# Editing a nanobody against a DUF7455 domain-containing protein

Target sequence: MTTTASPDLTASALTAADRCDACGAQGYVRVLMDAGELIFCAHHARKHAETIDRVATHVHDETSKLYEPESAEA

Starting nanobody (VHH): QVQLVESGGGLVQAGGSLRLSCAASGSISSDNRMGWYRQAPGKERELVAAISSGGSTNYADSVKGRFTISRDNAKNTVYLQMNSLKPEDTAVYYCNFLDIERRLLFGSRIDYWGKGTPVTVSS

Predicted structure:
Amino acid sequence: MTTTASPDLTASALTAADRCDACGAQGYVRVLMDAGELIFCAHHARKHAETIDRVATHVHDETSKLYEPESAEA
Amino acid sequence: QVQLVESGGGLVQAGGSLRLSCAASGSISSDNRMGWYRQAPGKERELVAAISSGGSTNYADSVKGRFTISRDNAKNTVYLQMNSLKPEDTAVYYCNFLDIERRLLFGSRIDYWGKGTPVTVSS
Repeated sequence: MTTTASPDLTASALTAADRCDACGAQGYVRVLMDAGELIFCAHHARKHAETIDRVATHVHDETSKLYEPESAEA
Repeated sequence: QVQLVESGGGLVQAGGSLRLSCAASGSISSDNRMGWYRQAPGKERELVAAISSGGSTNYADSVKGRFTISRDNAKNTVYLQMNSLKPEDTAVYYCNFLDIERRLLFGSRIDYWGKGTPVTVSS
């Protein structure tokens, strides 16, 4: 199936190049809307959460990456 | 709802400097992005520099090292310091303002644009 899947909610994994539209920090949340998309850092995703919840057709949330274990060495 | 007032354009000799200002007023939310685009005769409008309300900056490659964008959040004013100007920097410079909450609410890009301020760099 190459052409007809439901919207590919994982097709655009967020990278360091994906910047928060509000502040420019690394993006961790992609908000899909009928007319386009916005990317937010965790802070601004929470700040606008009520509006996002009302208007988004889909939310791709990678903020769990902020809580991944970090090595003290490195 | 948002008004943009640009200033600082004009005529300058190559190697000179200009500082553009753009003040935004009206219904301004705390999360926004301001910046400068330019359009030279016969060319497409292009991004020059942008700065978010949080202070993160982005520059076109052609102006890196010569132009510096900054902002005063208390005044909702963005500044573009243009140094080492070249004839190819000649263009009309437009202030751009993007409000994040309005973009979310209306589902389309609701950009506000200034009238443009002409910059001419003579050789």

The target is a DUF7455 domain-containing protein from Actinomycetes. The site spans its C20–A25 loop, a strand-and-loop segment from M33 to F40, and helical residues from H43 to V55. Initially, the binder's CDR1 meets the loop and helix, CDR2 lies along the loop, and CDR3 rests on the strands and helix. Numbering is sequential along each chain rather than by an antibody scheme.

All structures and outcomes are computational predictions, not measurements. Each mutant is built from and compared with the reference, the best design up to that point. Edits are always in the binder.

## R103L

R103 in CDR3 lies against target L38. The leucine mutant is predicted to bind worse and is not kept. It has no reliable pose, so contacts cannot explain the result, but a hydrophobic side chain beside target L38 does not appear to be enough.

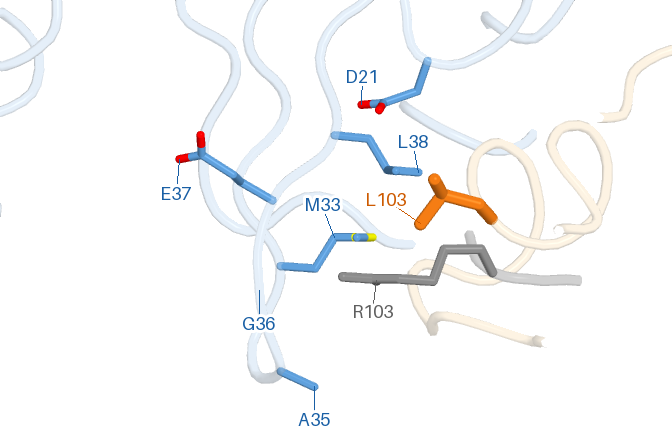
R103L overlaid on the reference pose near target M33 and L38, with the old side chain gray, the new one orange and target residues blue. Throughout, dashed lines are the polar contacts of just the one model drawn; some don't hold up in repeat predictions, and the text doesn't count them.

## D31S + S52E

D31 in CDR1 touches target A22, hydrogen-bonds to target H44 and H48, and forms a salt bridge with target K47. S52 in CDR2 rests on target C23 and hydrogen-bonds to its backbone. The pair ranks worse and is dropped. Its pose is uncertain, and either the lost charge at 31 or the longer acidic side chain at 52 could be responsible.

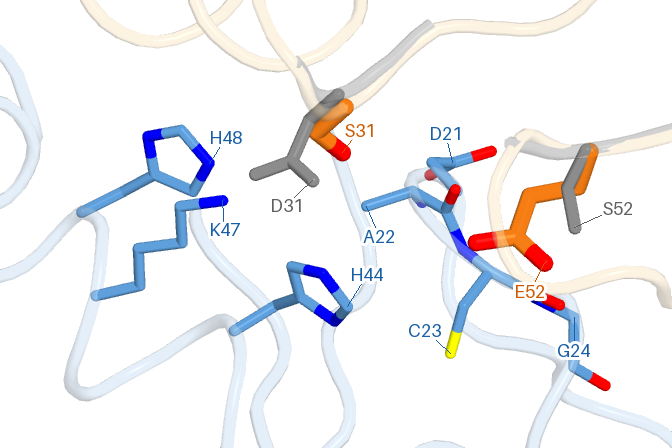
D31S + S52E overlaid on the reference pose near target C23, H44, K47 and H48.

## E101Y

E101 in CDR3 hydrogen-bonds to target H48 and T51. Tyrosine here is predicted to impair binding, so glutamate stays. No dependable pose emerges, though a bulky ring may be a poor substitute for a flexible carboxylate against these polar residues.

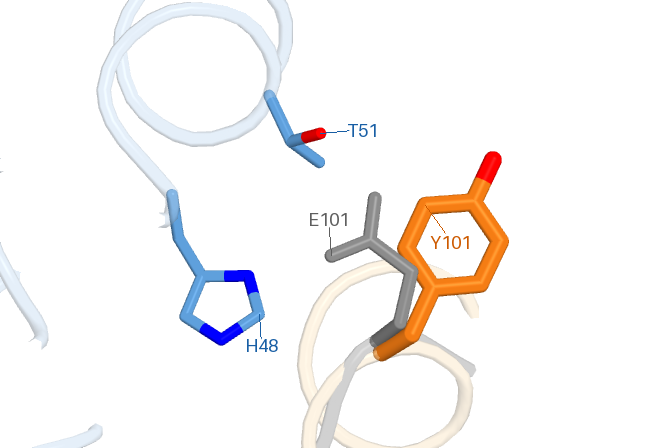
E101Y beside target H48 and T51.

## R103A

This edit shortens the arginine lying on target L38 to a methyl group. The mutant ranks better and becomes the reference.

A103 only grazes target M33 and L38, but binder R109 gains backbone hydrogen bonds to target A35 and E37. In CDR1, S30 loses its bond to target K47, and D31 its contacts with target A22 and H44. Since leucine ranks worse, small size probably matters, perhaps by letting CDR3 settle against the target's backbone.

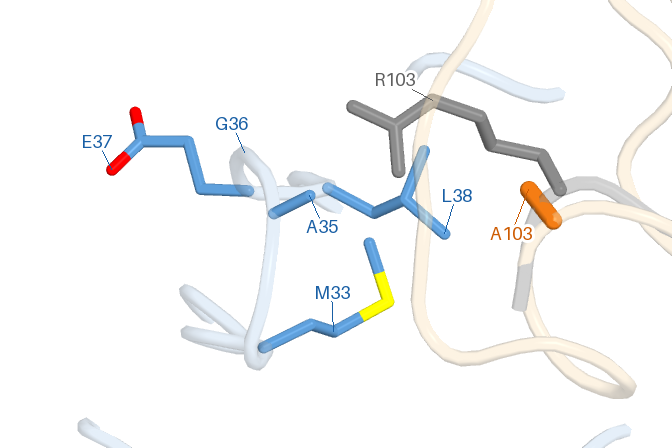
R103A beside target M33 and L38.

## S56L + G107W

S56 in CDR2 brushes target C23, and G107 in CDR3 makes a backbone hydrogen bond with target A35. Together the edits are predicted to bind far worse, and neither is kept. The mutant cannot be placed with confidence. Tryptophan may obstruct the close backbone approach that glycine allows, but its effect is not separated from the leucine's.

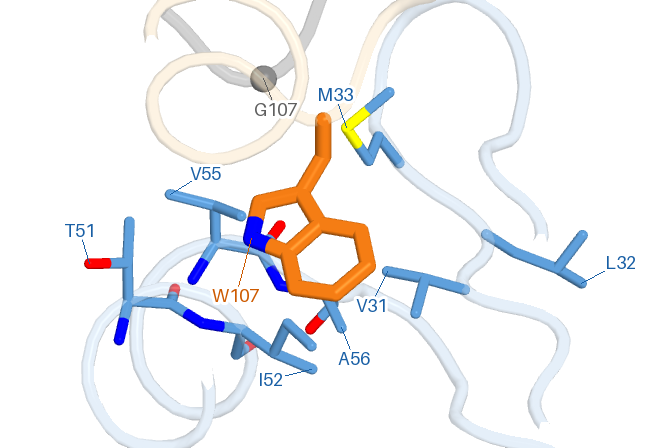
G107W overlaid on the reference pose near target M33, I52 and V55.

## G54D + S108K

G54 in CDR2 has no stable target contact, while S108 in CDR3 lightly touches target M33 and A35. The mutant ranks about the same, leaving the reference unchanged.

D54 only skims target H43, H44 and K47, and K108 lies against target A35. Binder N58 gains contact with target C23, but binder R33 and I100 lose contacts with target D21, as does binder L104 with target F40. The gains and losses may cancel.

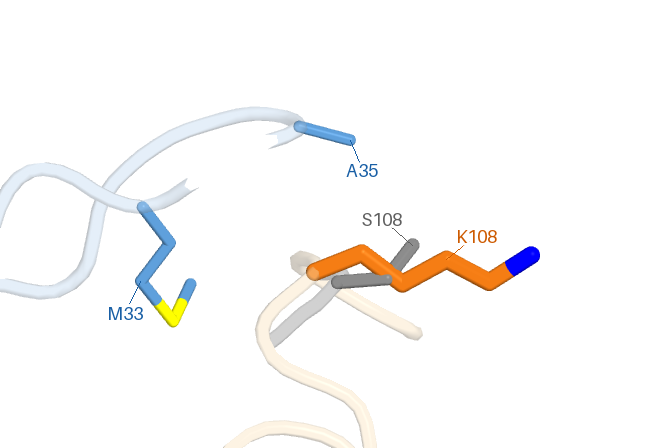
S108K beside target M33 and A35.

## G54D + S56I

The contact-free G54 again becomes aspartate, now alongside an edit to S56, which brushes target C23. This combination is predicted to improve binding and becomes the reference.

D54 hydrogen-bonds to target H43 and H44 and forms a salt bridge with target K47, while I56 rests on target C23. Binder R33 loses its salt bridge to target D21. A carboxylate suits this histidine- and lysine-bearing surface, and isoleucine may help position it, since D54 engages only loosely in the previous mutant.

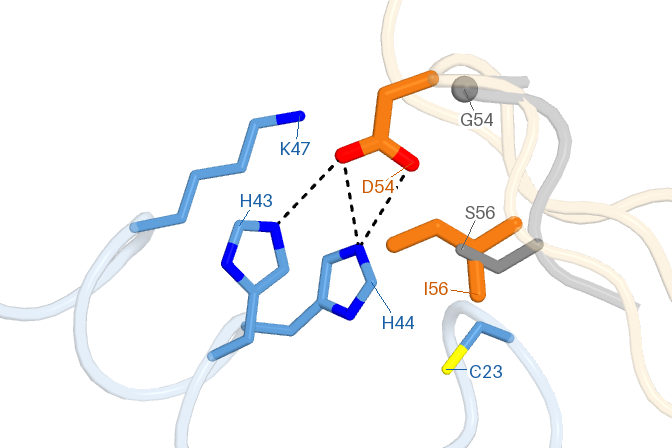
G54D + S56I with target C23, H43, H44 and K47.

## D54L

D54 bonds to target H43, H44 and K47. With leucine in its place, the mutant is predicted to bind far worse, and aspartate is retained.

L54 merely grazes target C23. Binder R33 regains its salt bridge to target D21, but binder I100 leaves target H48. Leucine is similar in size to aspartate, so this single edit suggests that the charge and hydrogen bonds are what count.

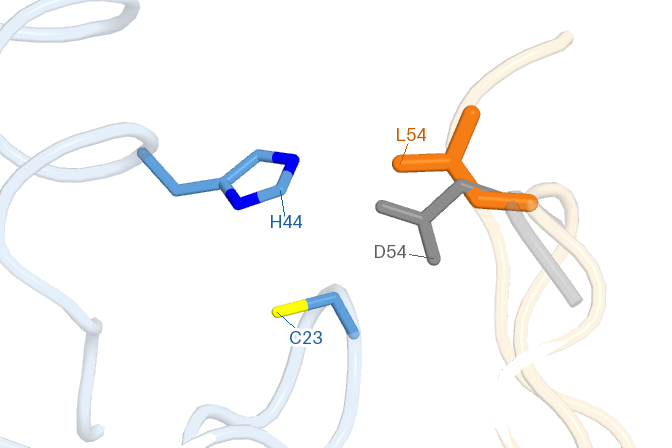
D54L near target C23 and H44, with the previous binder overlaid on the mutant's pose.

## S52D + R109I

S52 rests on target C23. R109 in CDR3 forms a salt bridge with target D21, bonds to the backbone of target A35 and E37, and touches target L38. The mutant ranks far worse and is discarded. No trustworthy pose is available, but removing a positive charge and adding a negative one could both be unfavorable near the loop carrying target D21.

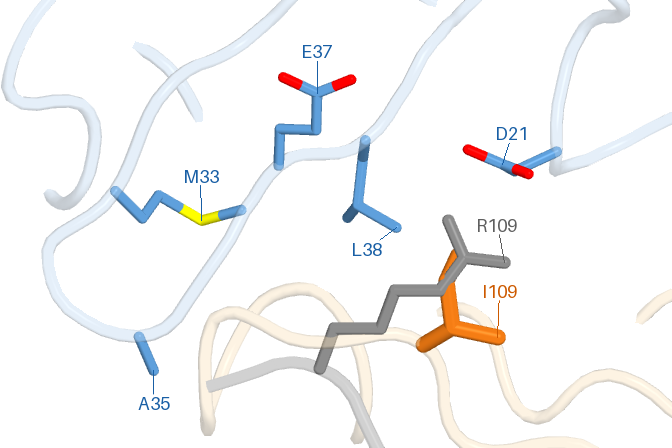
R109I near target D21, A35, E37 and L38.

## N58V

N58 in CDR2 hydrogen-bonds to the backbone of target C23 and lies against target G24 and A25. Valine is predicted to impair binding and is not adopted. V58 has no lasting target contact, and binder R33 loses touch with target A22. The loop's exposed backbone probably needs a polar partner, which valine cannot supply.

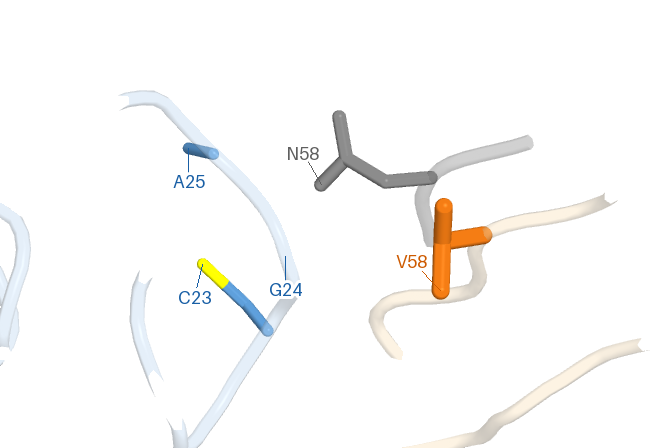
N58V beside target C23, G24 and A25.

## S108G

S108 makes only light contact with target M33 and A35. The glycine mutant ranks worse, so the reference stands.

G108 is just as loosely engaged, but its neighbors shift. Binder G107 trades a backbone bond with target D34 for one with target G36, and binder R109 loses its bonds to target A35 and E37. Added flexibility may unsettle this backbone pairing.

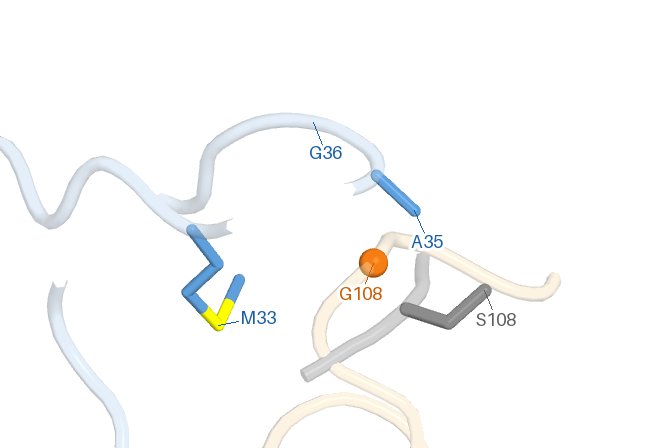
S108G beside target M33, A35 and G36.

## L104V

L104 in CDR3 sits among target L38, F40, H48 and T51. Shortened to valine, it is predicted to bind worse, and leucine stays. V104 keeps the other contacts but no longer reaches target L38, and binder D54 loses its bonds to target H44 and K47. Leucine's extra length probably helps span the strand and helix.

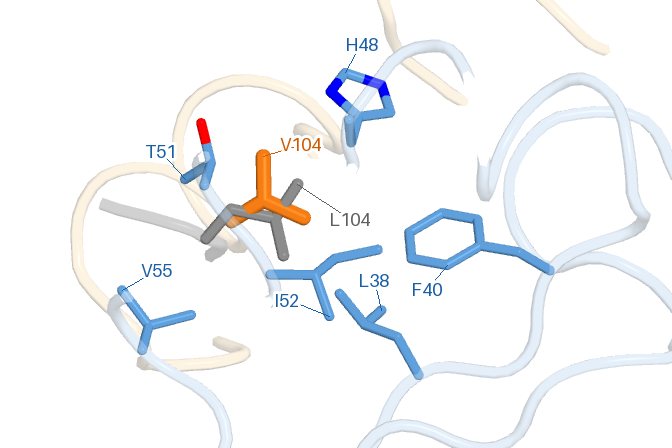
L104V among target L38, F40, H48 and T51.

## S52F + G107N

S52 touches target C23, and G107 makes backbone bonds with target D34 and A35. The double mutant ranks far worse and is set aside.

F52 covers target A22 and C23, and N107 touches target M33 and bonds to target D34 and V55. However, binder R33 loses its packing against target D21 and A22 despite regaining the salt bridge, and binder D54 loses target H44. Either larger side chain may gain local contacts by displacing more useful ones.

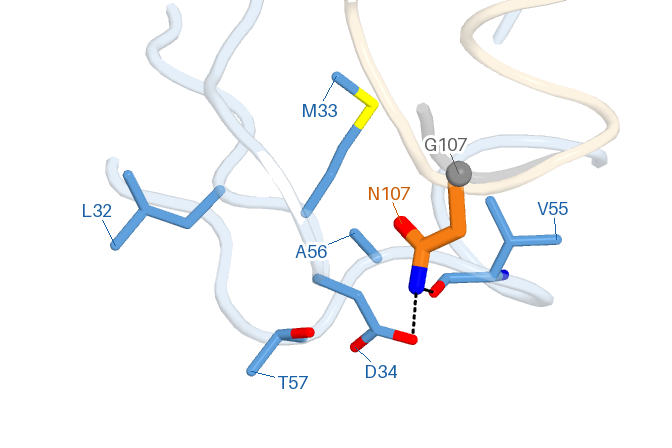
G107N near target M33, D34 and V55.

## R33Q + D54R

R33 in CDR1 lies on target D21 and A22 and bonds to the former's backbone, while D54 engages target H43, H44 and K47. The pair is predicted to bind far worse and is not carried forward.

Q33 only skims target C20 and D21, and R54 finds no stable partner. Repulsion between R54 and target K47 would fit the D54L result, although losing R33 may also contribute.

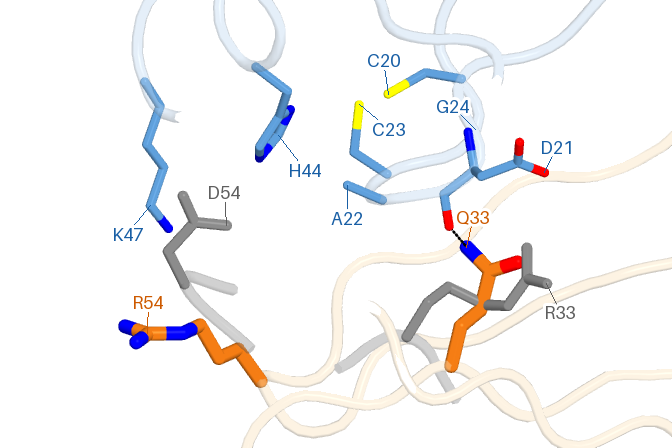
R33Q + D54R near target D21, A22, H44 and K47.

## L98R + S108K

L98 in CDR3 lies against target D21, and S108 brushes target M33 and A35. These edits are predicted to improve binding and give a new reference.

R98 adds a salt bridge to target D21, K108 rests on target A35, and binder R33 shifts toward target C20 and C23. Replacing a hydrophobic neighbor of the aspartate with a positive one is a plausible cause, but neither edit is tested alone.

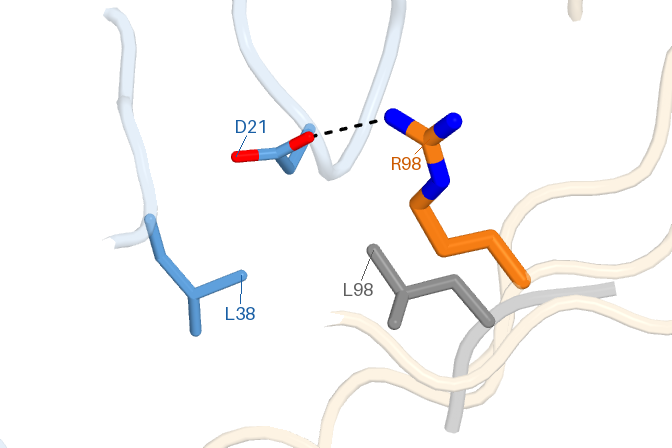
L98R near target D21 and L38.

## R109L

In this reference, R109 touches target D21 and forms a salt bridge with it. The leucine mutant ranks worse, so arginine remains. L109 contacts target D21 and L38 without the charge pairing, and binder R33 loses its bond to target C20. The aspartate seems to favor a positive residue here even with binder R98 present.

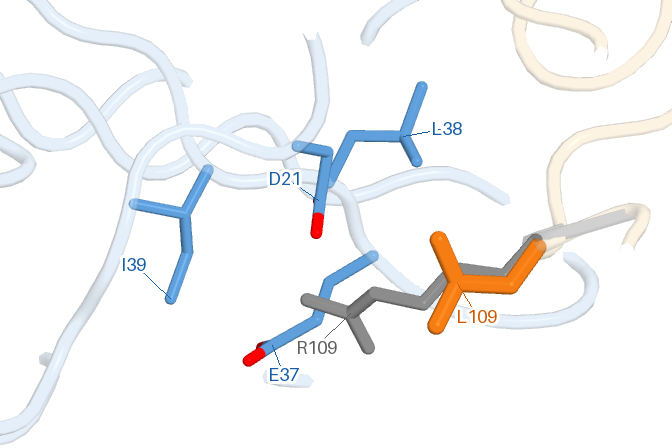
R109L near target D21 and L38.

## S52L

S52 still rests on target C23. Leucine is predicted to impair binding severely and is not kept. The pose is unresolved, but every mutant that enlarges position 52 ranks worse, and this one does so with no second edit. Space beside the target loop is probably tight.

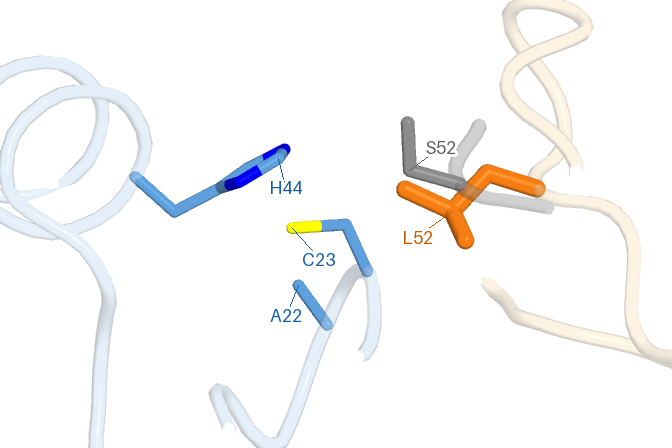
S52L near target A22, C23 and H44.

## D111E

D111 in CDR3 has no persistent target contact. The glutamate mutant ranks better and becomes the reference.

E111 also stays clear of the target. Binder R33, G107 and R109 gain contacts with target D21, A35 and L38, respectively, while binder R98 loses its packing on target D21 and binder L104 leaves target F40. The effect may be indirect, through the shape of CDR3, but the contacts do not establish a cause.

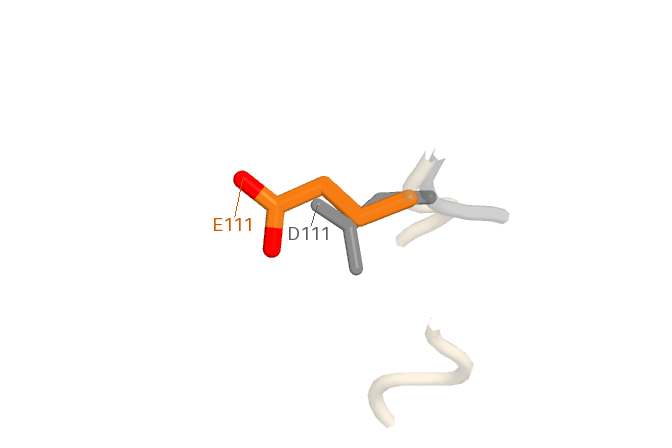
D111E, with no target residue near enough to show.

## The resulting design

The best design carries G54D + S56I + L98R + R103A + S108K + D111E. It is predicted to bind far better than the starting nanobody, with a confidently modelled interface.

Final sequence: QVQLVESGGGLVQAGGSLRLSCAASGSISSDNRMGWYRQAPGKERELVAAISSDGITNYADSVKGRFTISRDNAKNTVYLQMNSLKPEDTAVYYCNFRDIERALLFGKRIEYWGKGTPVTVSS

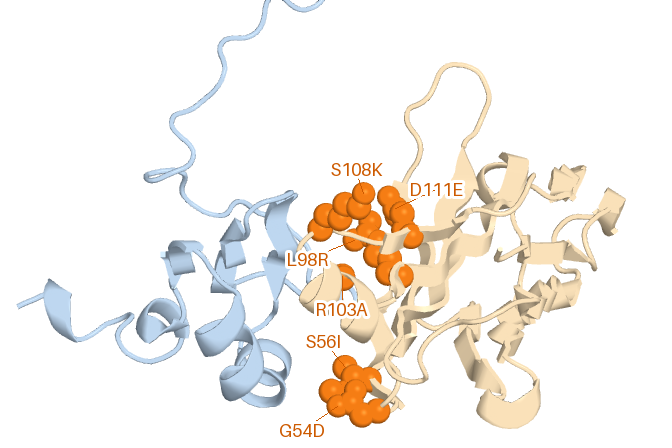
The final complex, with the target pale blue, the binder pale orange and side chains that differ from the start as orange spheres.

## What the predictions favor

The predictions favor complementary charges on both sides of the site. Target H43, H44 and K47 suit an aspartate at binder position 54, and target D21 suits arginines at binder positions 98 and 109, with binder R33 lying along the same loop. Around target C23, the preferred binder residues are a small serine at 52, isoleucine at 56 and a hydrogen-bonding asparagine at 58.

In CDR3, I100 and L104 supply hydrophobic contact with target L38, F40, H48 and T51. Alanine at binder position 103 and glycine at 107 probably let the loop approach the target's backbone at A35 and G36. Binder K108 rests there with uncertain individual benefit, and E111 is favored without touching the target.

In the binder, the predictions argue against hydrophobic replacements for D54, N58 or R109, tyrosine at 101, leucine at 103, shortening L104, glycine at 108 and bulk at 52. Positive charge at 54 and larger residues at 107 also look unfavorable, though that evidence comes only from paired edits.